Nanobody mutations at the surface of a RelE/StbE toxin

The target was a bacterial addiction module toxin of the RelE/StbE family. Its binding site combined β-strand residues with a mostly hydrophobic patch on the adjoining helices.

Target sequence: MTYKVSIKKSAVKILNKIQEPYYSSIKSSILQLGENPRPQGYIKLKGREAYRIRISDYRIIYEIFDNELIVDVVALGHRKDIY

Starting nanobody (VHH) sequence: EVQLVESGGGVVQPGGSLRLSCAASGFTFKSNDMHWVRQAPGKGPEWVSSIGSGGSMKLYADSVKGRFTISRDNSKNTLYLQMNSLRPEDTALYYCARTPGSSSIIFQSAEGLDYSSQGTLVTVSS

Here is the predicted structure of the unmutated complex.
């Protein structure tokens, strides 16, 4: 069962400034969350209903809505800039 | 050629309602995610809402959540936006838009969307 993937405005702004080949790699990893929203290496964040994965030096924070089949990427950033 | 034609705009008082329509042609409407974008006077384009090709997945900007409802009729190639509890800050030119190409990710942003040149004007004023 495939989830629809969306990305919030603030994360889109960051993604669109990332140069290739990292842009395509990160975008592909985000798309793959639609196939499996809990991939190997995911972390559920403490104190919130959100998840994190790592891609190179970047971190992606997203929410999963299993009933609606939605994955919503709420934050994206370089490791030193995202908490 | 791809055409998106908006209608249903007008002048309403705060708290009023409007229903916008967008007639689509020149592409396979039922296979495309569709969007509403608005542009207020003196501001850049703002993403408002998106709906998946199947019609069940719906996303809204925080500023309109609970007041606006996006819908589509794939048999009529038509996209709709029901706007309730309208506020002066909803005053804008409203455009319907499609995702260019075959992207399967919905960006909650106006950047990179294919939208019409005209739009339909909504003015909320007492």
């Amino acid at each position: 069962m495939t989830y629809k993937v969306s990305i919030k405005k603030s994360a889109v702004k960051i993604l669109n400034k990332i140069q290739e080949p990292y842009y395509s790699s990160i975008k592909s990893s985000i798309l793959q969350l639609g196939e499996n929203p809990r991939p190997q290496g995911y972390i559920k964040l403490k104190g919130r209903e959100a998840y994190r994965i790592r891609i190179s030096d970047y971190r992606i924070i997203y929410e999963i809505f299993d009933n609606e089949l939605i994955v919503d990427v709420v934050a994206l950033g370089h490791r030193k800039d995202i908490y | 050629e791809v055409q998106l034609v908006e209608s249903g705009g007008g002048v309403v008082q705060p708290g009023g309602s409007l229903r916008l329509s967008c007639a689509a042609s020149g592409f396979t409407f039922k296979s495309n995610d569709m969007h509403w974008v608005r542009q207020a006077p003196g501001k850049g384009p703002e993403w408002v809402s998106s709906i998946g090709s199947g019609g069940s997945m719906k996303l809204y900007a925080d500023s309109v959540k609970g007041r606006f409802t996006i819908s589509r009729d794939n048999s009529k190639n038509t996209l709709y936006l029901q706007m309730n509890s309208l506020r002066p800050e909803d005053t804008a030119l409203y455009y319907c838009a499609r995702t260019p190409g075959s992207s399967s990710i919905i960006f909650q942003s106006a950047e990179g969307l294919d939208y019409s040149s005209q739009g339909t004007l909504v003015t909320v004023s007492s």

Every verdict on binding was a prediction from a modeled interface, with neither structures nor outcomes measured. Numbering ran sequentially along each chain, not by an antibody scheme.

At the start, binder I106 and Q108 formed backbone hydrogen bonds with the target strand at V5 and I7. Binder I105 and F107 covered nearby hydrophobic residues, while binder D33 made a salt bridge with target K4. All mutations were in the nanobody, and each mutant was built on and compared with the current lead, the best design up to that point.

1. The first mutation was S to N at position 104, where serine only grazed target K4, V5 and L31. It was predicted to be neutral and was not kept. Asparagine hydrogen-bonded to target K4, but such a bond may gain little when water can satisfy both partners.

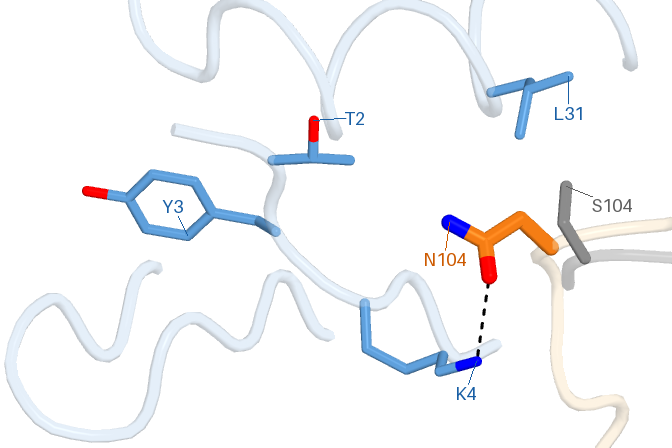
Binder S to N at position 104 with target T2, Y3, K4 and L31; close-ups show the old side chain gray, the new one orange and target residues blue. Throughout, dashed lines are the polar contacts of just the one model drawn; the text goes by what most predictions agree on, which may be fewer bonds.

2. This mutant paired S to N at position 104, on the fringe of the site, with A to P at position 110, which had no lasting target contact. The prediction was again neutral, so the starting design remained the current lead. Binder N104 made a backbone hydrogen bond with target V5, to no evident advantage, and P110 stayed unengaged.

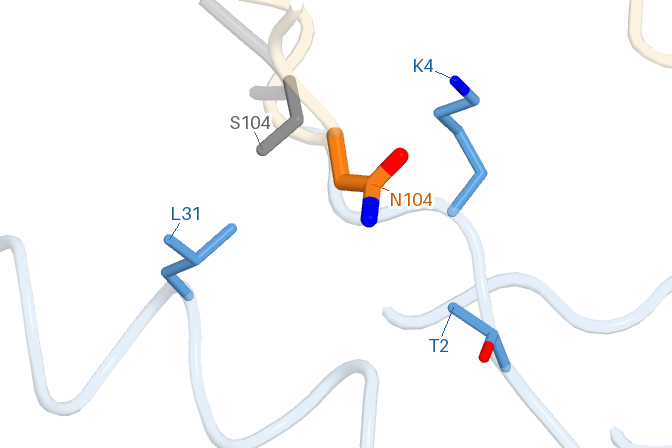
Binder S to N at position 104, with target T2, K4 and L31.

3. Next came I to H at position 106, where isoleucine lay against target K4 and S6 and bonded to the backbone of V5 and I7. Predicted to be strongly deleterious, it was dropped. No reliable bound arrangement emerged. A polar ring may support strand pairing less well than β-branched isoleucine, which favors an extended backbone.

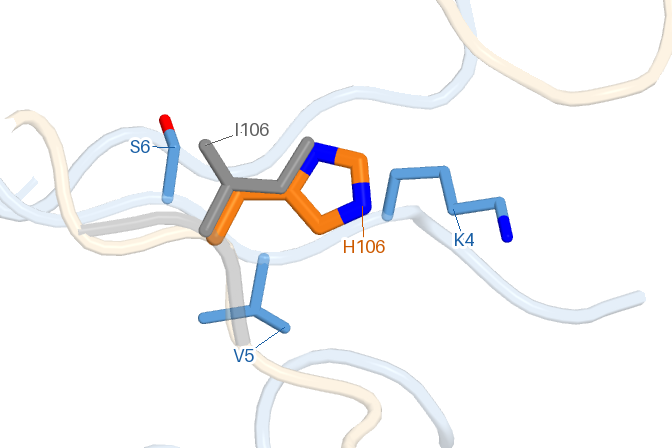
Binder I to H at position 106, with target K4, V5 and S6.

4. Three mutations came together: M to H at position 57, S to Y at position 102 and S to N at position 104. Methionine had rested on target K4 and I70, while the serines made little or no contact. The combination was predicted to be beneficial and became the current lead. Binder H57 met target K4 and L69 and hydrogen-bonded to the L69 backbone, whereas Y102 and N104 stayed peripheral. Binder S109 and E111 lost their respective contacts with target V12 and N16. The new hydrogen bond plausibly helped, but this mutant could not assign credit.

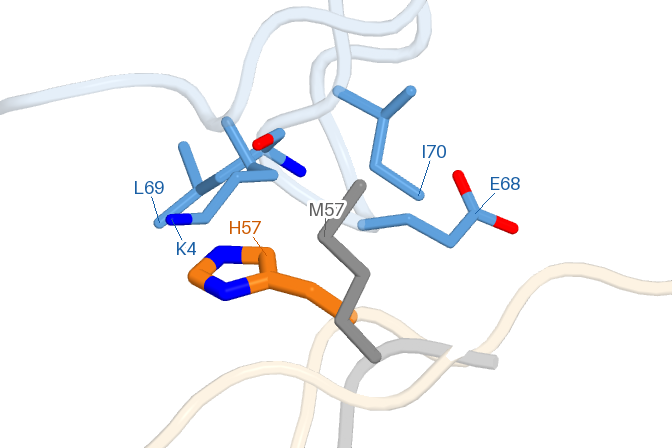
Binder M to H at position 57, with target K4, E68, L69 and I70.

5. The mutation L to Y at position 59 replaced a leucine seated on target S6 and I70. It was predicted to be deleterious, and leucine stayed. Tyrosine kept both partners. Binder H57 traded packing against target L69 for I70 and gained a bond to the E68 backbone, while binder S109 regained target V12. These contacts did not explain the decline.

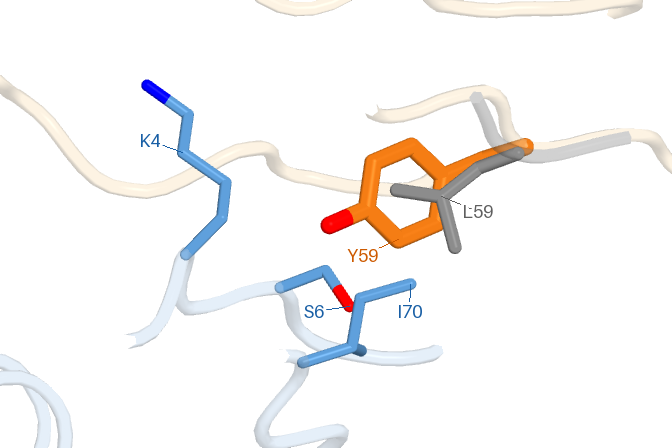
Binder L to Y at position 59, with target K4, S6 and I70.

6. This mutant carried I to V at position 105, where isoleucine touched target V5, I7, K27 and L31. The prediction was deleterious, leaving the current lead in place. Valine retained all but K27, suggesting that isoleucine's extra carbon helped fill the space between the target's strand and helix.

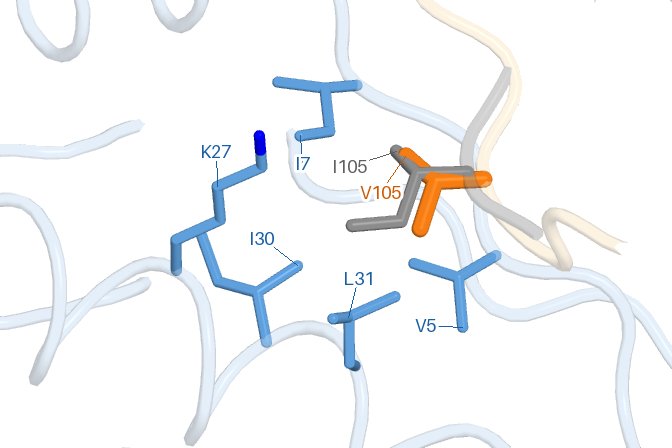
Binder I to V at position 105, with target V5, I7, K27, I30 and L31.

7. Here K to R at position 58 accompanied I to V at position 106. Lysine had only brushed target I70, while isoleucine lay along the strand from K4 to I7. The pair was predicted to be neutral and was not adopted. Both replacements reproduced the old contacts, with valine probably serving because it is also β-branched and hydrophobic.

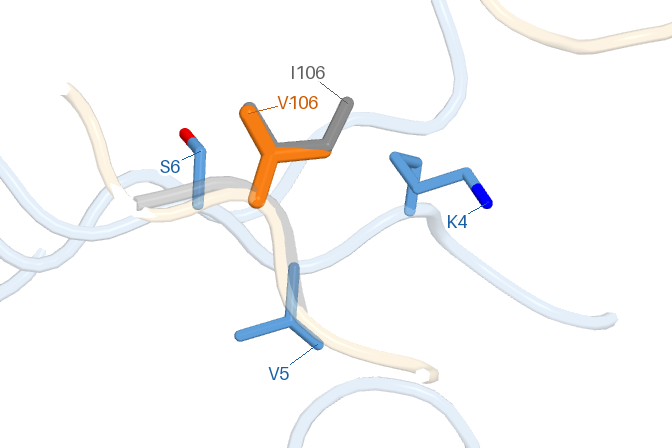
Binder I to V at position 106, with target K4, V5 and S6.

8. The mutations were H to E at position 57, N to W at position 104 and I to F at position 106. Histidine had engaged target K4 and L69, asparagine the site's rim, and isoleucine the strand. This set was predicted to be severely deleterious and was discarded. The nanobody could not be placed with confidence. Aromatic crowding or loss of histidine's hydrogen bond might have contributed.

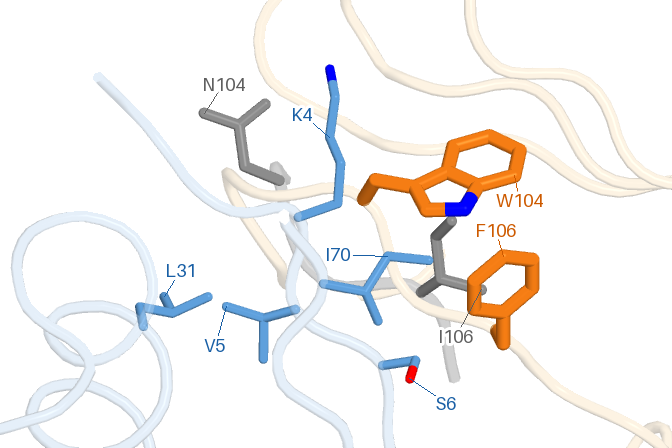
Binder I to F at position 106 and N to W at position 104, with target K4, V5, S6, L31 and I70.

9. Next was Q to I at position 108. Glutamine had hydrogen-bonded to target S6 and D72, paired with the I7 backbone and leaned on I7 and K8. A strongly deleterious prediction ruled the mutant out. Its complex was uncertain, probably because isoleucine's side chain cannot supply the amide's hydrogen bonds.

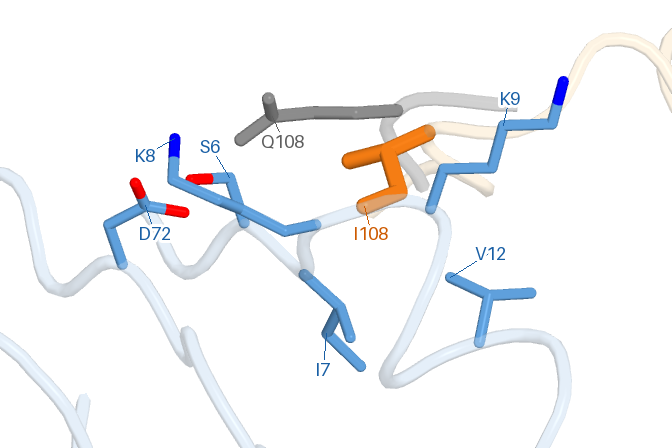
Binder Q to I at position 108, overlaid on the current lead's pose, with target S6, I7, K8 and D72.

10. The mutation S to R at position 109 altered a residue that skimmed target K9 and V12. It was predicted to be highly deleterious, so serine remained. No dependable binding geometry was found. Arginine may have been too bulky there, or repelled by the positive charge of target K9.

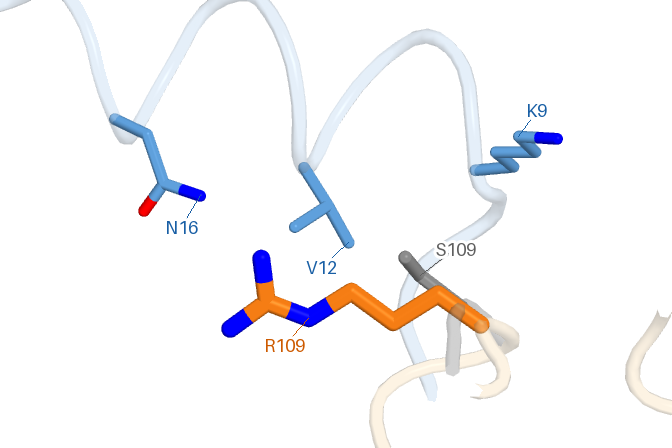
Binder S to R at position 109, with target K9, V12 and N16.

11. This mutant had H to Q at position 57, where histidine contacted target K4 and L69 and bonded to the L69 backbone. Predicted to be beneficial, it became the current lead. Glutamine preserved that bond while lying against target K4 and I70, as methionine had. Its flexible chain and amide tip apparently combined the advantages of both predecessors.

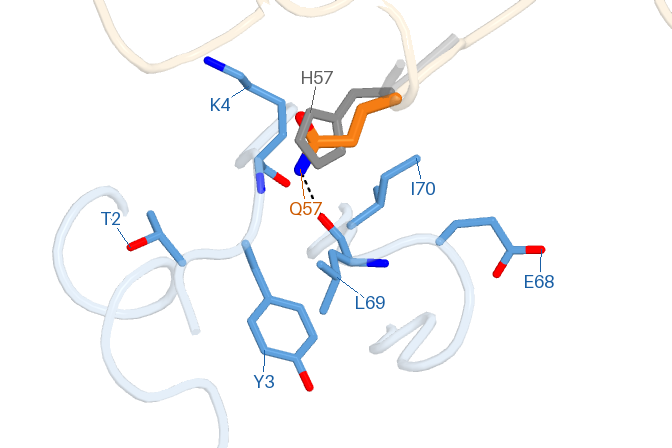
Binder H to Q at position 57, with target K4, E68, L69 and I70.

12. This mutant combined Q to G at position 57 with I to E at positions 105 and 106. Glutamine had engaged target K4, L69 and I70, and the isoleucines had covered K4 through I7 and L31. The prediction was severely deleterious, and nothing was kept. No trustworthy complex resulted, plausibly because glycine removed a contacting side chain and glutamates are costly to bury.

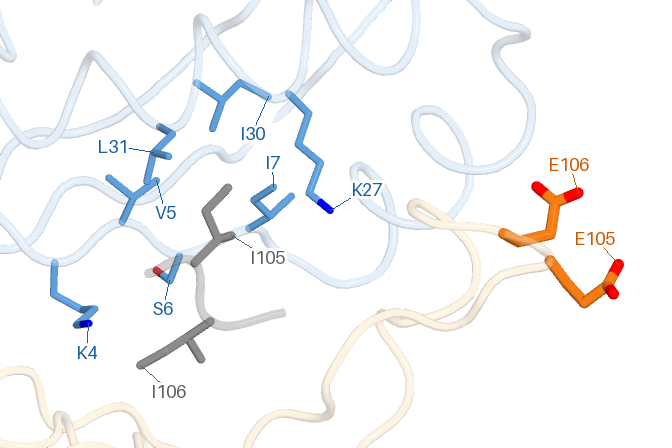
Binder I to E at positions 105 and 106, overlaid on the current lead's pose, with target K4, V5, S6, I7 and L31.

13. Here Q to E at position 57 joined N to W at position 104 and I to W at position 106. The old residues had respectively bonded to target L69, bordered the site and paired with the strand. The mutant was predicted to be strongly deleterious and was set aside. Its placement was unresolved. Two tryptophans may not have fitted, and charged glutamate cannot donate a hydrogen bond as glutamine can.

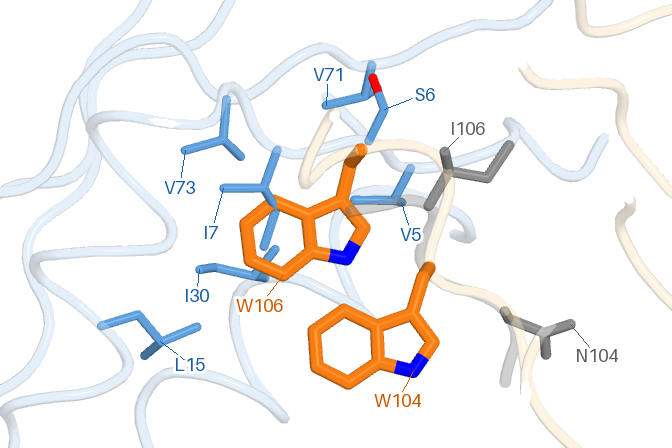
Binder I to W at position 106 and N to W at position 104, overlaid on the current lead's pose, with target V5, S6, I7, L15 and I30.

14. The mutation L to S at position 59 replaced the leucine covering target S6 and I70. Its predicted effect was highly deleterious, and the current lead stood. No contacts could be assigned reliably, but small, polar serine probably left target I70 without a hydrophobic partner at this spot.

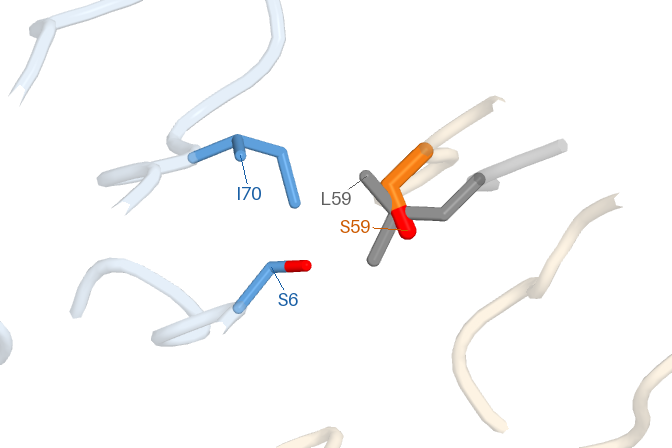
Binder L to S at position 59, with target S6 and I70.

15. Next came N to D at position 104, in glancing contact with target K4, V5 and L31, and I to K at position 106, against K4 and S6. Together they were predicted to be strongly deleterious and were dropped. The binding mode was uncertain. Lysine may have been repelled by target K4, although neither mutation was tested alone.

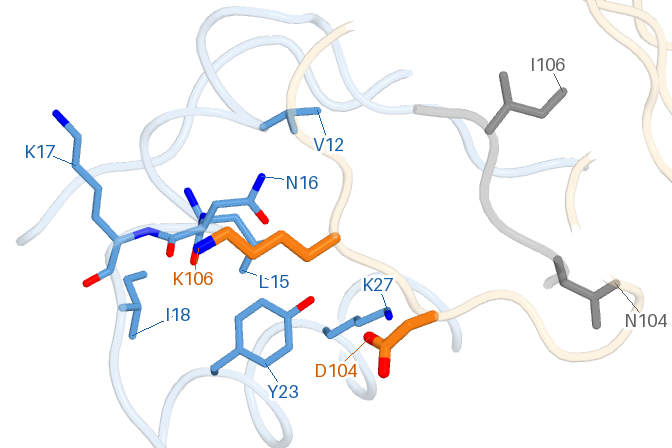
Binder I to K at position 106 and N to D at position 104, overlaid on the current lead's pose, with target V12, L15, N16, Y23 and K27.

16. This mutant carried only Q to D at position 57, where glutamine met target K4, I70 and the L69 backbone. Glutamine stayed, as the mutation was predicted to be severely deleterious. No convincing pose emerged. Aspartate probably lacked both the reach and the hydrogen-bond donor, and any attraction to target K4 did not appear to compensate.

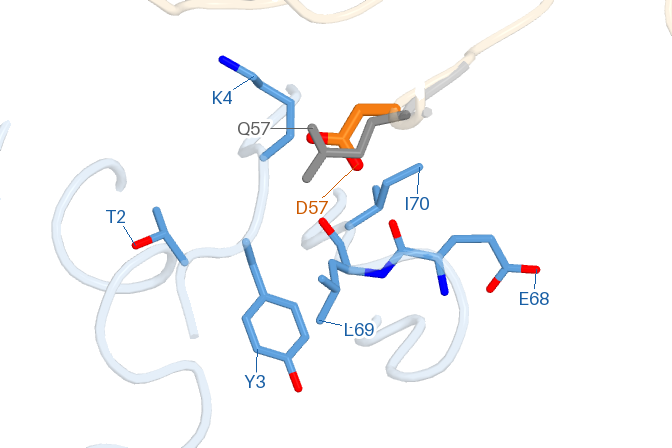
Binder Q to D at position 57, overlaid on the current lead's pose, with target K4, E68, L69 and I70.

17. Here Q to N at position 57, beside target K4, L69 and I70, came with F to E at position 107, whose ring covered target I7 and V12. The pair was predicted to be highly deleterious and was rejected. The interface could not be modeled reliably. A shorter amide, a charge on the hydrophobic patch, or both could have been responsible.

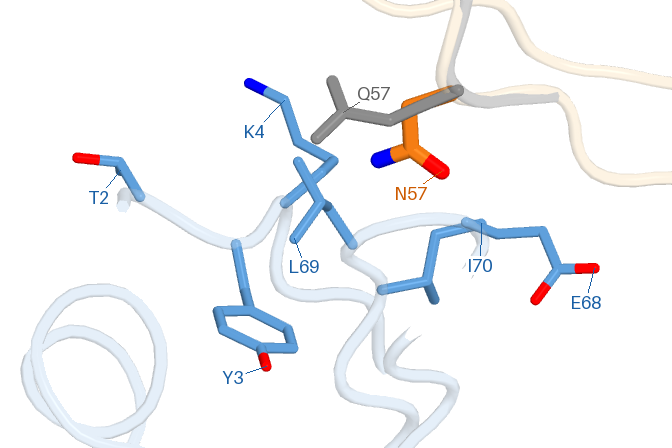
Binder Q to N at position 57, overlaid on the current lead's pose, with target K4, E68, L69 and I70.

18. The mutations Q to D at position 57 and I to S at position 106 replaced residues that both touched target K4 and bonded to the target's backbone. The prediction was strongly deleterious, and neither was retained. The bound arrangement was unclear. Aspartate alone had already been very damaging, so serine's share could not be judged.

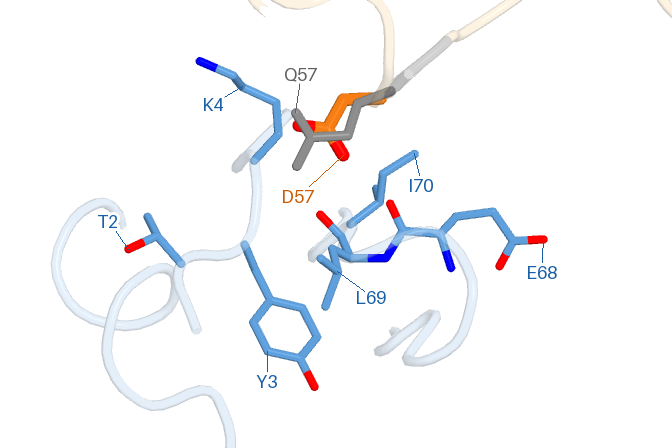
Binder Q to D at position 57, overlaid on the current lead's pose, with target T2, Y3, K4, E68, L69 and I70.

19. This mutant combined Y to S at position 102, restoring the starting residue, with A to P at position 110. Neither old residue had touched the target consistently. The pair was predicted to be beneficial and became the current lead. The new residues also lacked lasting contacts, so contacts did not explain the gain. Proline may have stiffened the binding loop, but it had been part of a neutral pair in mutant 2, and removing tyrosine may have mattered too.

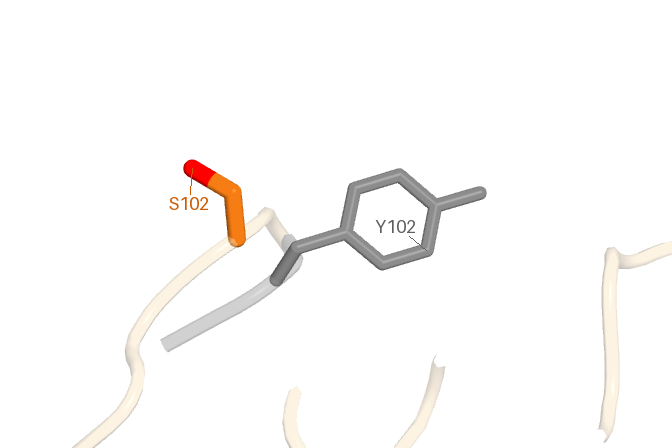
Binder Y to S at position 102, with no target residue near enough to be drawn.

Mutant 19 was the best design overall, predicted to bind far better than the start and modeled with a confident interface. It carried M to Q at position 57, S to N at position 104 and A to P at position 110.

Final nanobody sequence: EVQLVESGGGVVQPGGSLRLSCAASGFTFKSNDMHWVRQAPGKGPEWVSSIGSGGSQKLYADSVKGRFTISRDNSKNTLYLQMNSLRPEDTALYYCARTPGSSNIIFQSPEGLDYSSQGTLVTVSS

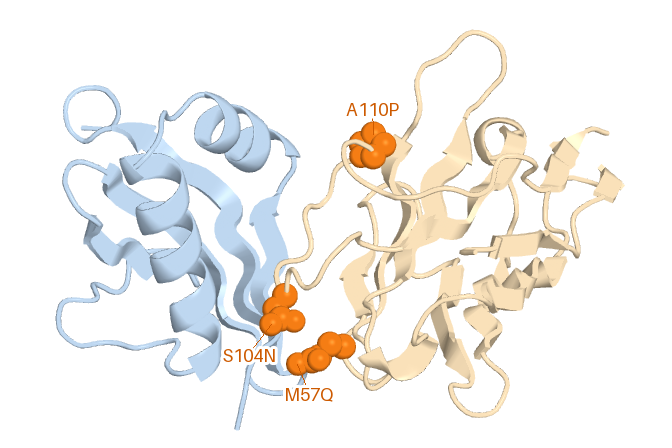
The final complex, with the target pale blue, the binder pale orange and side chains that differ from the start as orange spheres.

The predictions favored a binder whose residues 105 to 108 lay along the target strand. Position 105 did better with isoleucine than valine against target V5, I7, K27 and L31. Position 106 suited a β-branched hydrophobic residue, either isoleucine or valine. The aromatic ring of binder F107 covered target I7 and V12, and the amide of binder Q108 bonded to target S6 and D72.

Beside that segment, the predictions favored glutamine at position 57, long enough to meet target K4 and I70 while bonding to the L69 backbone. Position 59 preferred leucine to either larger tyrosine or smaller serine. Binder D33, never varied, supplied the salt bridge to target K4.

Single mutations argued against aspartate at binder position 57, histidine at 106, isoleucine at 108 and arginine at 109. Combined mutations also suggested, less directly, avoiding charges at positions 105 to 107 and bulky aromatics at 104 and 106.